Reshaping a nanobody against an archaeal uL30 ribosomal protein

The surface this nanobody covers on the uL30 family ribosomal protein of a Micrarchaeota archaeon is made of a strand, the helices beside it and nearby loops. It mixes hydrophobic side chains with polar and charged ones. All structures and outcomes here are computed, and none has been measured.

The target sequence: MLIAIIRVRGSIGVTHKVAETMKQLHLTRKNHCVVIEETETLKGMLQKVKDYVTWGELTEETNKKISAKGKQPYRLNPPKGGFKGSIKQPYPKGALGNRKEKINDLVNRML

The starting nanobody: DVQLQASGGGSVQAGGSLRLSCVASQNISNFLQMGWYRQVPGSQRERVALIMFQDPEYAGSVEGRFTISRDNAKNSIYLQMNNLKPEDSAVYYCRALALNFYWGQGTQVTVSS

Co-folded model of the target and the binder:
């Protein structure tokens, strides 16, 4: 299962462990996006950084669109219409965490 | 770009073993994921095994029979396939995620009854 992971929050106040996990995921700047195959190891890493990222299952159609931006990490624009919630709270009340298939809408608003 | 070269396929009787190899054109130490997929004609490629860093994960149909391993010194991953069954017959592809996803050329595995 292919997922997209988007960094929502910047580097201010992050712990060394969070910063290291983000570096391993190539998510070192706000609005960067990585597309990757879901694994149990990745699920564990996402839990470590859940307060800074959002993710979900990427459709083949959306993957074709984002791949046109070149090499990963993809440098996305800020989302049209914003993240539609607090960047300090989990989806659906906020912007963070697993948003399942709704990640495709967010990716499209950031292309 | 990363070039991936898969090898080690062949024909074997049911219950037999094969070891596939995939060699990358550059250092794999920083690759986020590598793995094996397989495809029979008329079907989509299916995931067989992934390794993320040194942590393997397997499709249920091959768990306990197949072992993925990673040798950073040889820029290679391997798939040890034991207790092979006719339904394991497919073209096997290696895949890597570095800065993008890359596929190797396939290697044919044929398992006879």
């Amino acid at each position: 299962m292919l997922i997209a992971i988007i960094r929502v929050r910047g580097s201010i106040g992050v712990t060394h462990k969070v910063a290291e996990t983000m570096k391993q995921l190539h998510l070192t700047r706000k609005n960067h996006c990585v597309v990757i195959e879901e694994t149990e190891t990745l699920k564990g890493m996402l839990q470590k950084v859940k307060d800074y990222v959002t993710w979900g299952e990427l459709t083949e159609e959306t993957n074709k669109k984002i791949s046109a931006k070149g090499k990963q990490p993809y440098r996305l624009n800020p989302p049209k219409g914003g993240f539609k919630g607090s960047i300090k709270q989990p989806y659906p009340k906020g912007a963070l965490g697993n948003r399942k298939e709704k990640i495709n809408d967010l990716v499209n608003r950031m292309l | 770009d990363v070039q991936l070269q898969a090898s080690g396929g062949g024909s074997v009787q049911a219950g037999g073993s094969l070891r596939l190899s995939c060699v990358a054109s550059q250092n794999i130490s920083n690759f986020l994921q590598m793995g094996w997929y397989r495809q029979v004609p008329g079907s989509q490629r299916e995931r067989v095994a992934l390794i993320m860093f040194q942590d393997p994960e397997y499709a249920g149909s091959v768990e306990g029979r197949f072992t993925i391993s990673r040798d950073n010194a040889k820029n290679s991953i391997y798939l040890q396939m034991n207790n092979l069954k006719p339904e394991d017959s497919a073209v096997y592809y290696c895949r890597a995620l570095a800065l993008n996803f890359y596929w190797g050329q396939g290697t044919q595995v044929t398992v006879s009854s």

Residues are numbered sequentially along each chain, without an antibody numbering scheme. Substitutions are always in the nanobody, often in its binding loops, the CDRs. Each variant is built on and compared with the template, the best design so far.

1. Problem: Proline replaces Asp55 in CDR2, which hydrogen-bonds to target Thr41, and phenylalanine replaces Leu97 in CDR3, which packs against target Ile36. Does predicted affinity rise or fall? Solution: It falls sharply. Phe97 reaches target Val34, Ile36 and Gln72, but Pro55 holds no lasting contact and framework Tyr37 loses its hydrogen bond to target Glu37. Either substitution could be responsible.

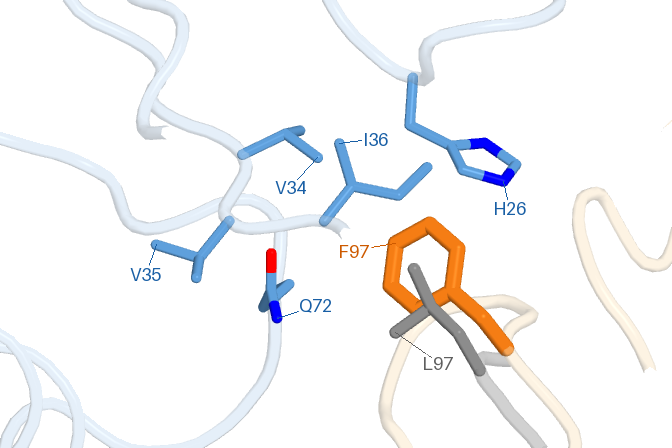
Phenylalanine in place of Leu97 near target Val34, Ile36 and Gln72, with the old side chain gray, the new one orange and target residues blue. The close-ups each come from a single predicted structure, whose polar contacts are dashed; the text follows the consensus of the predictions, so the two can differ.

2. Problem: Gln33 in CDR1 lies against target Ile36 and Glu37, bonding to the latter's backbone. Glu57 in CDR2 lies against target Thr39 and bonds to the Glu40 backbone. Are asparagine at 33 and proline at 57 deleterious to predicted binding? Solution: Yes, severely. The model cannot place this variant with confidence. Asparagine may be too short for its hydrogen bond, and proline's side chain cannot form one.

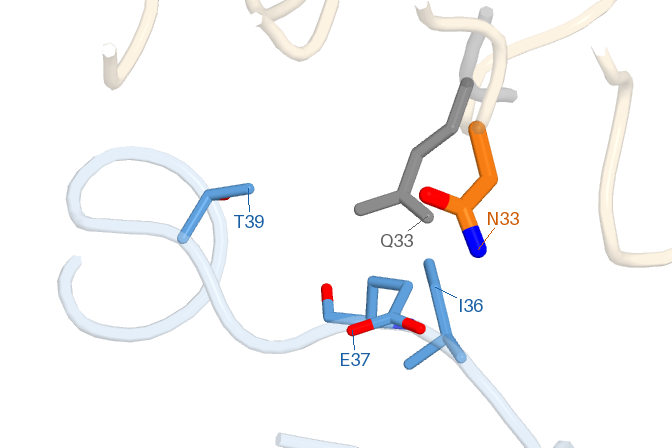
Asparagine in place of Gln33, overlaid on the template's pose beside target Ile36, Glu37 and Thr39.

3. Problem: Phe53 in CDR2 rests on target Met45, and Asn100 in CDR3 bonds to the backbone of target Gly70. With aspartate at both positions, is the variant predicted to bind less well? Solution: Yes, far less well, and no reliable pose emerges. A charge against methionine is plausibly costly, though the two effects cannot be separated.

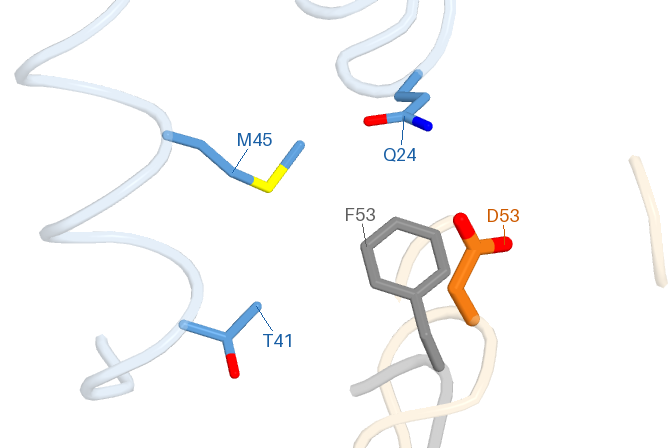
Aspartate in place of Phe53, with target Gln24, Thr41 and Met45.

4. Problem: Met52 in CDR2 packs against target Thr41 and Leu42. Does phenylalanine in its place gain or lose predicted affinity? Solution: It loses affinity, even though the ring also reaches target Ile36, Thr39 and Met45. The contacts do not explain the loss; perhaps flexible methionine fits better than a rigid ring.

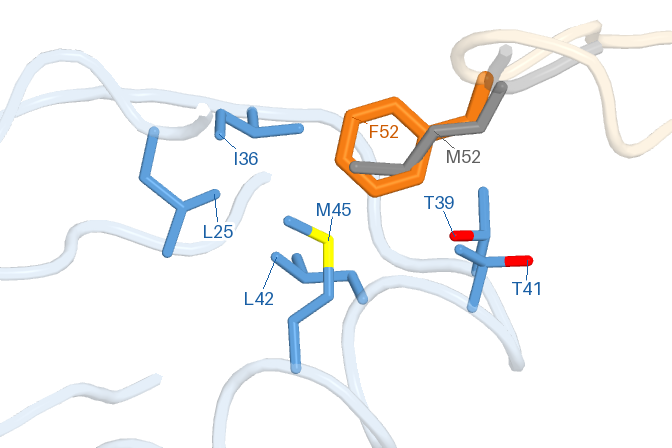
Phenylalanine in place of Met52 among target Ile36, Thr39, Thr41, Leu42 and Met45.

5. Problem: Glu57 contacts target Thr39 and the Glu40 backbone. Is tyrosine in its place deleterious to modelled binding? Solution: Yes, strongly, and the binding position becomes uncertain. As with proline earlier, losing the carboxylate's hydrogen bond may be to blame.

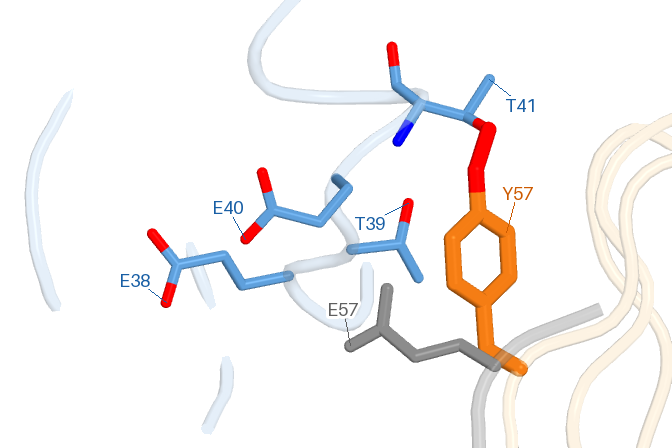
Tyrosine in place of Glu57, with target Glu38, Thr39, Glu40 and Thr41.

6. Problem: In CDR3, Leu97 touches target Ile36, and Phe101 touches target Leu2 and Val35. With asparagine at 97 and tyrosine at 101, is weaker binding predicted? Solution: No, it binds better in the model and becomes the template. Asn97 hydrogen-bonds to the target's Val35 backbone and, through its own backbone, to Gln72. Tyr101 bonds to target Glu60 and lies along Asn63, Lys64 and Ser67. Together these bonds may outweigh the loss of Arg95's salt bridge to target Glu37 and Leu99's backbone bond to target Gln72.

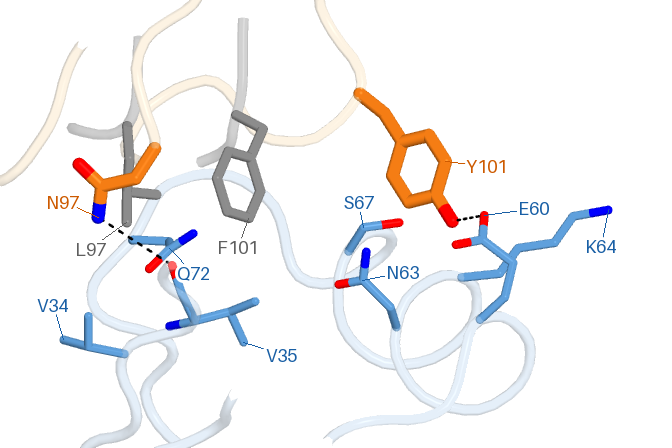
Asparagine in place of Leu97 and tyrosine in place of Phe101 near target Val35, Glu60 and Gln72, with the old binder overlaid on the new pose.

7. Problem: Serine replaces Met52, now against target Ile36, Thr41 and Leu42, and valine replaces Asn97, bonded to target Val35 and Gln72. Is predicted affinity gained or lost? Solution: Much is lost. The nanobody shifts, Ser52 only grazes target Thr39, and Val97 rests on target Glu37. Giving up both hydrophobic packing and hydrogen bonds probably unsettles the fit.

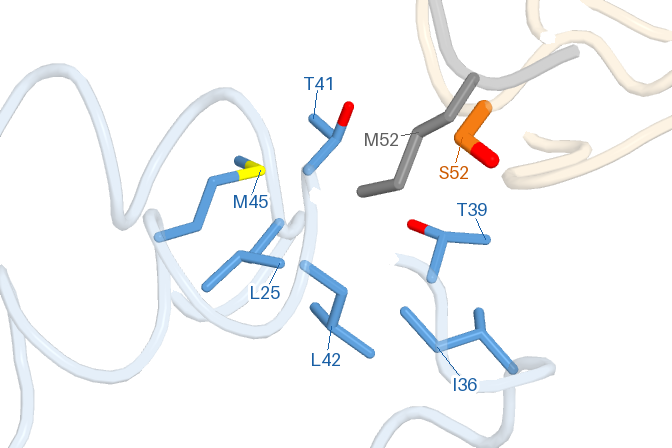
Serine in place of Met52, with target Ile36, Thr39, Thr41 and Leu42.

8. Problem: Asn100 now hydrogen-bonds to target Asn63 and Tyr74. Is histidine in its place deleterious to predicted binding? Solution: Yes. His100 merely brushes target Leu2 and Asn63, and Tyr101 loses its bond to target Glu60. The ring seems unable to reproduce the small amide's geometry.

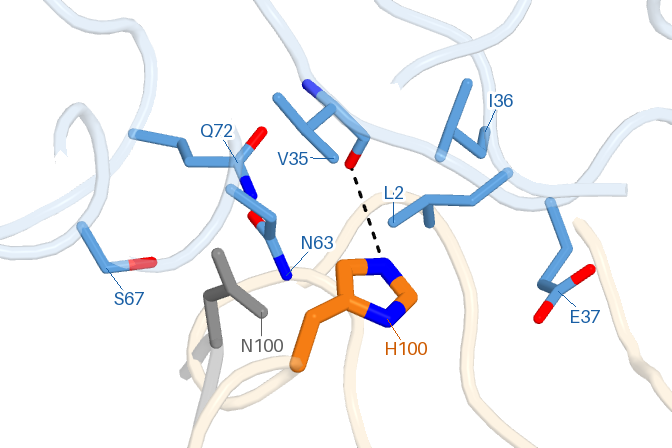
Histidine in place of Asn100, with target Leu2, Asn63 and Ser67.

9. Problem: Isoleucine replaces Asp55, which touches and bonds to target Thr41, and leucine replaces Tyr101, which bonds to target Glu60 and lies along the residues beyond it. Is this variant expected to bind less well? Solution: Yes, by a wide margin. Ile55 still touches Thr41 but lacks the hydrogen bond, while Leu101 finds no steady partner. Either loss could matter.

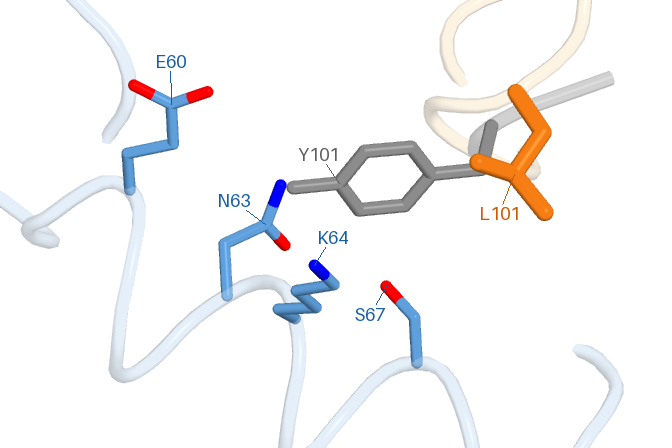
Leucine in place of Tyr101, with target Glu60, Asn63, Lys64 and Ser67.

10. Problem: Gln33 sits against target Ile36 and bonds to the Glu37 backbone. Does tyrosine in its place gain or lose predicted affinity? Solution: It loses heavily, and no dependable pose is found. Glutamine's particular reach and shape probably suit this stretch of strand.

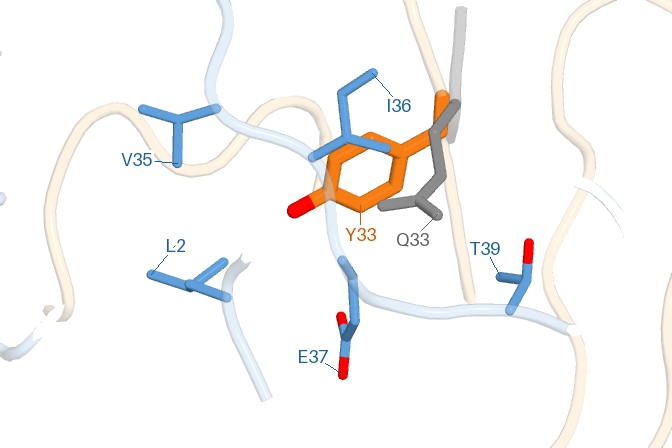
Tyrosine in place of Gln33, with target Val35, Ile36 and Glu37.

11. Problem: Is glutamine in place of Asn100, the partner of target Asn63 and Tyr74, deleterious in the model? Solution: Yes, predicted binding weakens. Gln100 just skims target Gly70, and Tyr101 again lets go of target Glu60. The amide is retained, so length appears to matter.

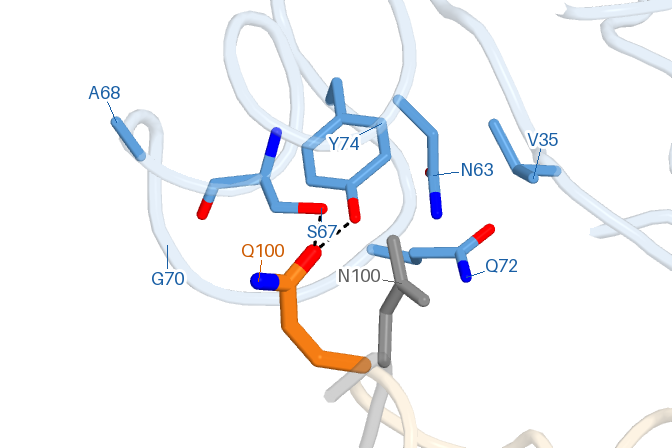
Glutamine in place of Asn100, with target Asn63, Gly70 and Tyr74.

12. Problem: Leu99 in CDR3 has no consistent target contact in this template. Does aspartate in its place weaken predicted binding? Solution: No, it strengthens it, and this variant becomes the template. Asp99 packs against target Lys71 and pairs backbone to backbone with Gln72, while the nanobody's Asp1 gains a salt bridge to Lys71. Negative charge likely suits that lysine. Tyr101 leaves target Glu60 for Leu2 and the Glu37 backbone.

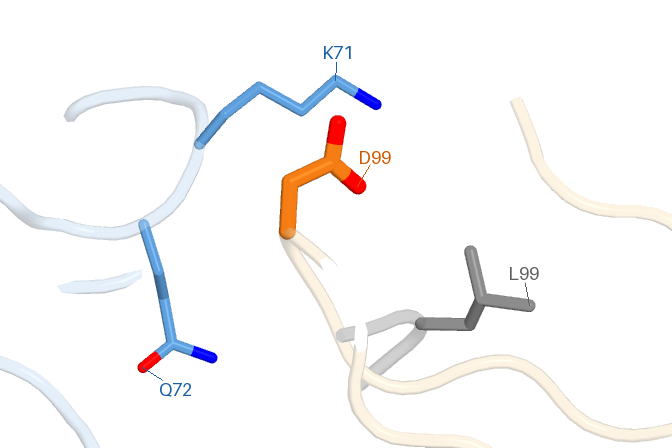
Aspartate in place of Leu99 beside target Lys71 and Gln72, with the old binder overlaid on the new pose.

13. Problem: Asp55 now simply rests on target Thr41. Does asparagine in its place gain or lose predicted affinity? Solution: Neither; affinity is about the same, and the template stays. Asn55 keeps the contact, suggesting that charge is dispensable here.

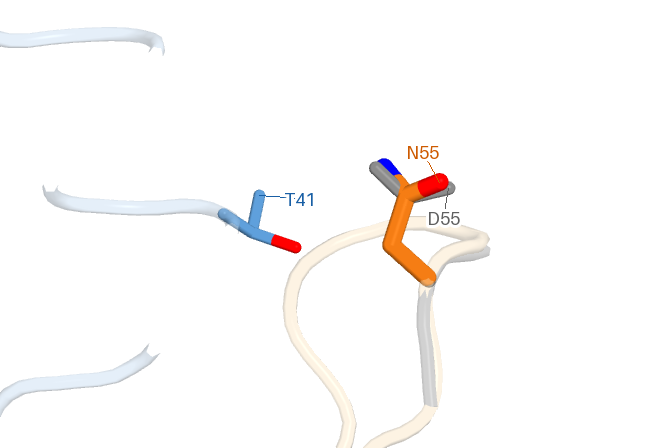
Asparagine in place of Asp55 beside target Thr41.

14. Problem: Tyr101 touches target Leu2 and bonds to the Glu37 backbone. Is arginine in its place deleterious to computed binding? Solution: Yes, greatly. Arg101 forms a salt bridge with target Glu60 but sits near the positive Lys64, and Asn97 loses its bond to target Val35. Repulsion and lost aromatic packing may outweigh the new bridge.

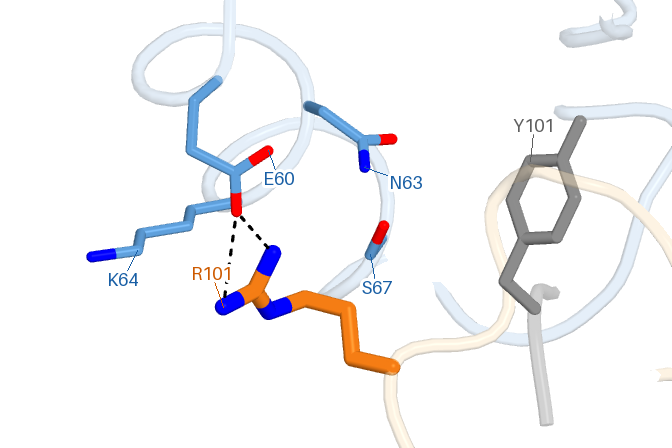
Arginine in place of Tyr101 near target Glu60 and Lys64, with the old binder overlaid on the new pose.

15. Problem: Asparagine replaces Tyr101, the contact for target Leu2 and Glu37, and arginine replaces its neighbor Tyr102, which grazes target Lys71. Is this variant predicted to bind less well? Solution: Yes. Neither new residue keeps hold of the target. Losing the ring at 101 is a plausible cause, although it is not isolated here.

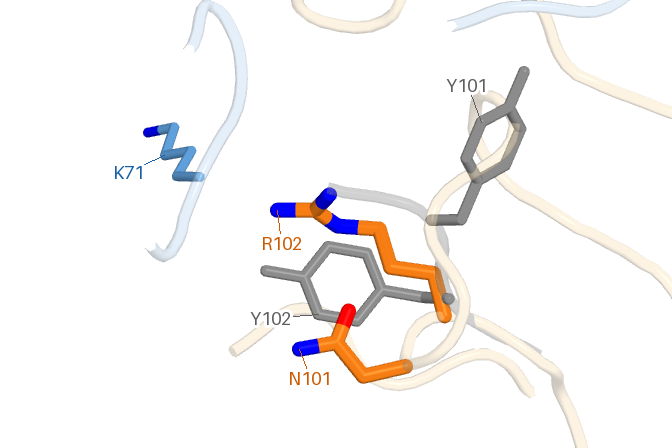
Asparagine in place of Tyr101 and arginine in place of Tyr102 near target Lys71, with the old binder overlaid on the new pose.

16. Problem: Aspartate replaces Leu50 in CDR2, which packs against target Glu37 and Thr39, and serine replaces Tyr102, lightly touching target Lys71. Does predicted affinity rise or fall? Solution: It falls. Asp50 scarcely reaches Thr39, Ser102 has no stable contact, and framework Tyr37 loses its bond to target Glu37. An acid beside that glutamate may be unfavorable, but serine could also contribute.

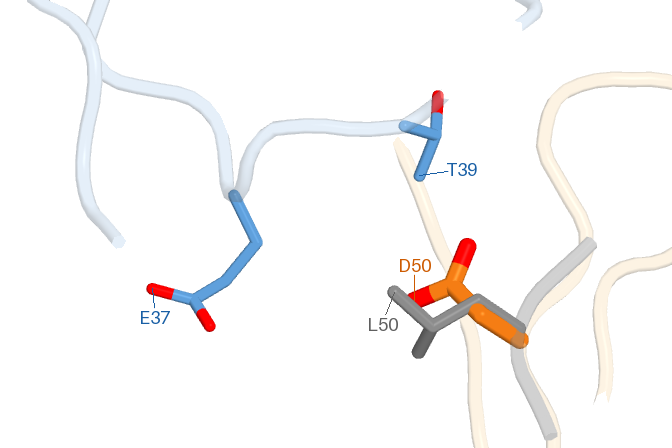
Aspartate in place of Leu50, with target Glu37 and Thr39.

17. Problem: Is serine in place of Asp55, against target Thr41, deleterious to predicted binding? Solution: No, it is roughly neutral, and the template stays. Ser55 also touches Thr41, so a small polar residue seems sufficient.

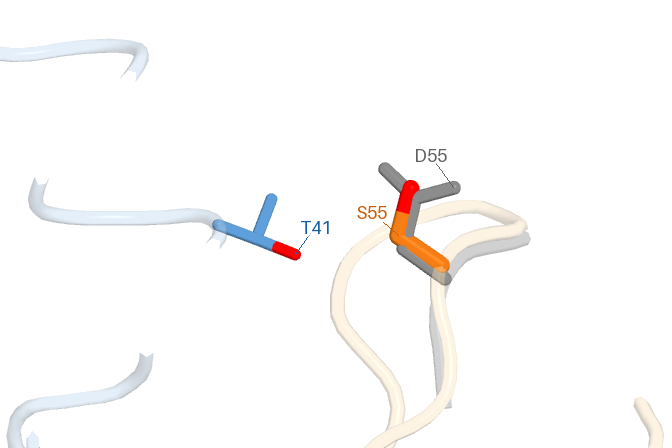
Serine in place of Asp55 beside target Thr41.

18. Problem: Arginine replaces Gln33, bonded to the target's Glu37 backbone, and glutamate replaces Asp99, which meets target Lys71 and Gln72. Is weaker binding expected? Solution: Yes, far weaker, with no trustworthy pose. Every replacement of Gln33 has ended this way, which points toward arginine without clearing glutamate.

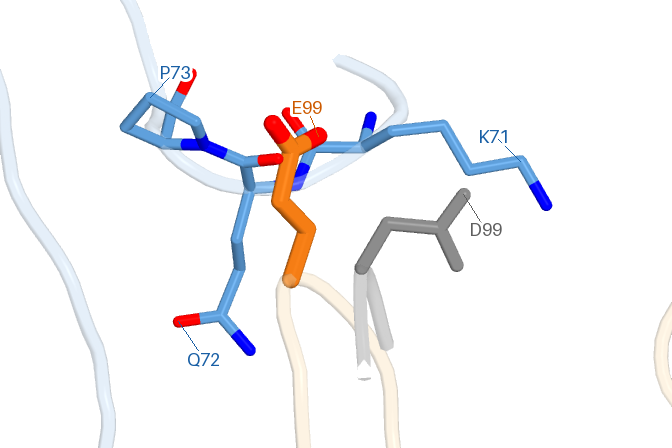
Glutamate in place of Asp99, overlaid on the template's pose beside target Lys71, Gln72 and Pro73.

19. Problem: Leucine replaces Phe53, which packs against target Gln24 and Met45, and phenylalanine replaces Tyr101, which contacts target Leu2 and Glu37. Does the variant gain or lose predicted affinity? Solution: It gains affinity and becomes the template. Leu53 keeps both contacts, Phe101 settles on target Leu2 and Val35, and Met52 reaches target Met45. Hydrophobic packing may be snugger, though neither substitution can take sole credit.

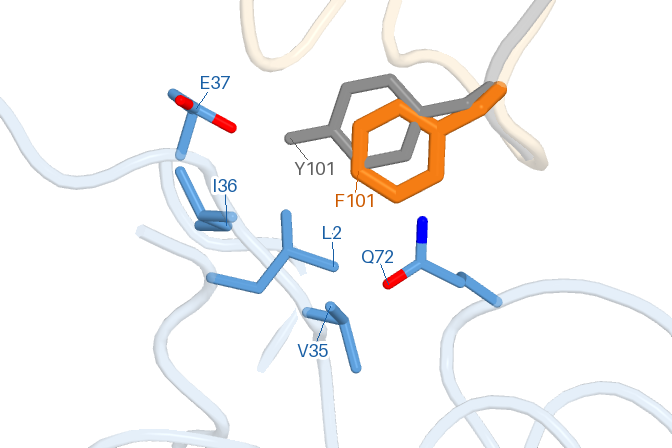
Phenylalanine in place of Tyr101, with target Leu2, Val35 and Glu37.

That variant is the best overall, with a confidently modelled interface and far better predicted binding than the start. It carries leucine in place of Phe53, asparagine in place of Leu97 and aspartate in place of Leu99, while position 101 is phenylalanine again.

The final nanobody: DVQLQASGGGSVQAGGSLRLSCVASQNISNFLQMGWYRQVPGSQRERVALIMLQDPEYAGSVEGRFTISRDNAKNSIYLQMNNLKPEDSAVYYCRANADNFYWGQGTQVTVSS

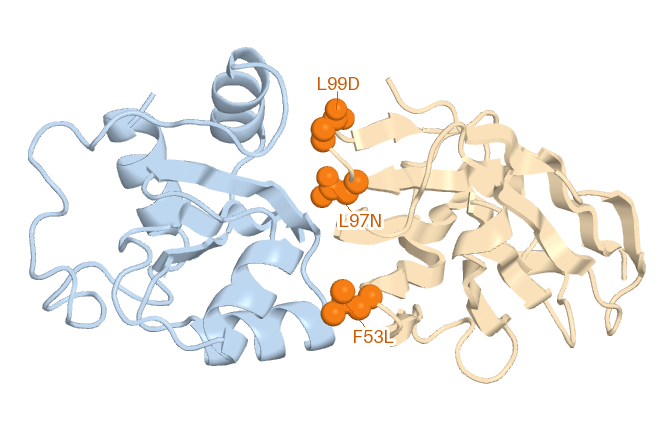
The final complex, with the target pale blue, the nanobody pale orange and side chains that differ from the start as orange spheres.

What does this target want? The predictions favor a nanobody that surrounds target Glu37, with Arg47 and Arg95 forming salt bridges, Leu50 packing alongside and Gln33 bonding to its backbone. Glu57 and Asn97 add bonds to the target backbone at Glu40 and Val35. Hydrophobic Leu32, Met52 and Leu53 cover the patch around target Leu25, Ile36, Leu42 and Met45, and an aromatic ring at 101 suits target Leu2 and Val35. Asp99 and Asp1 complement target Lys71. The models prefer asparagine at 100 and accept several small polar residues at 55. They disfavor replacing Gln33 or Glu57, a ring at 52, larger side chains at 100 and arginine at 101. Acids at 50 and 53 also look risky, though both are tested only in pairs.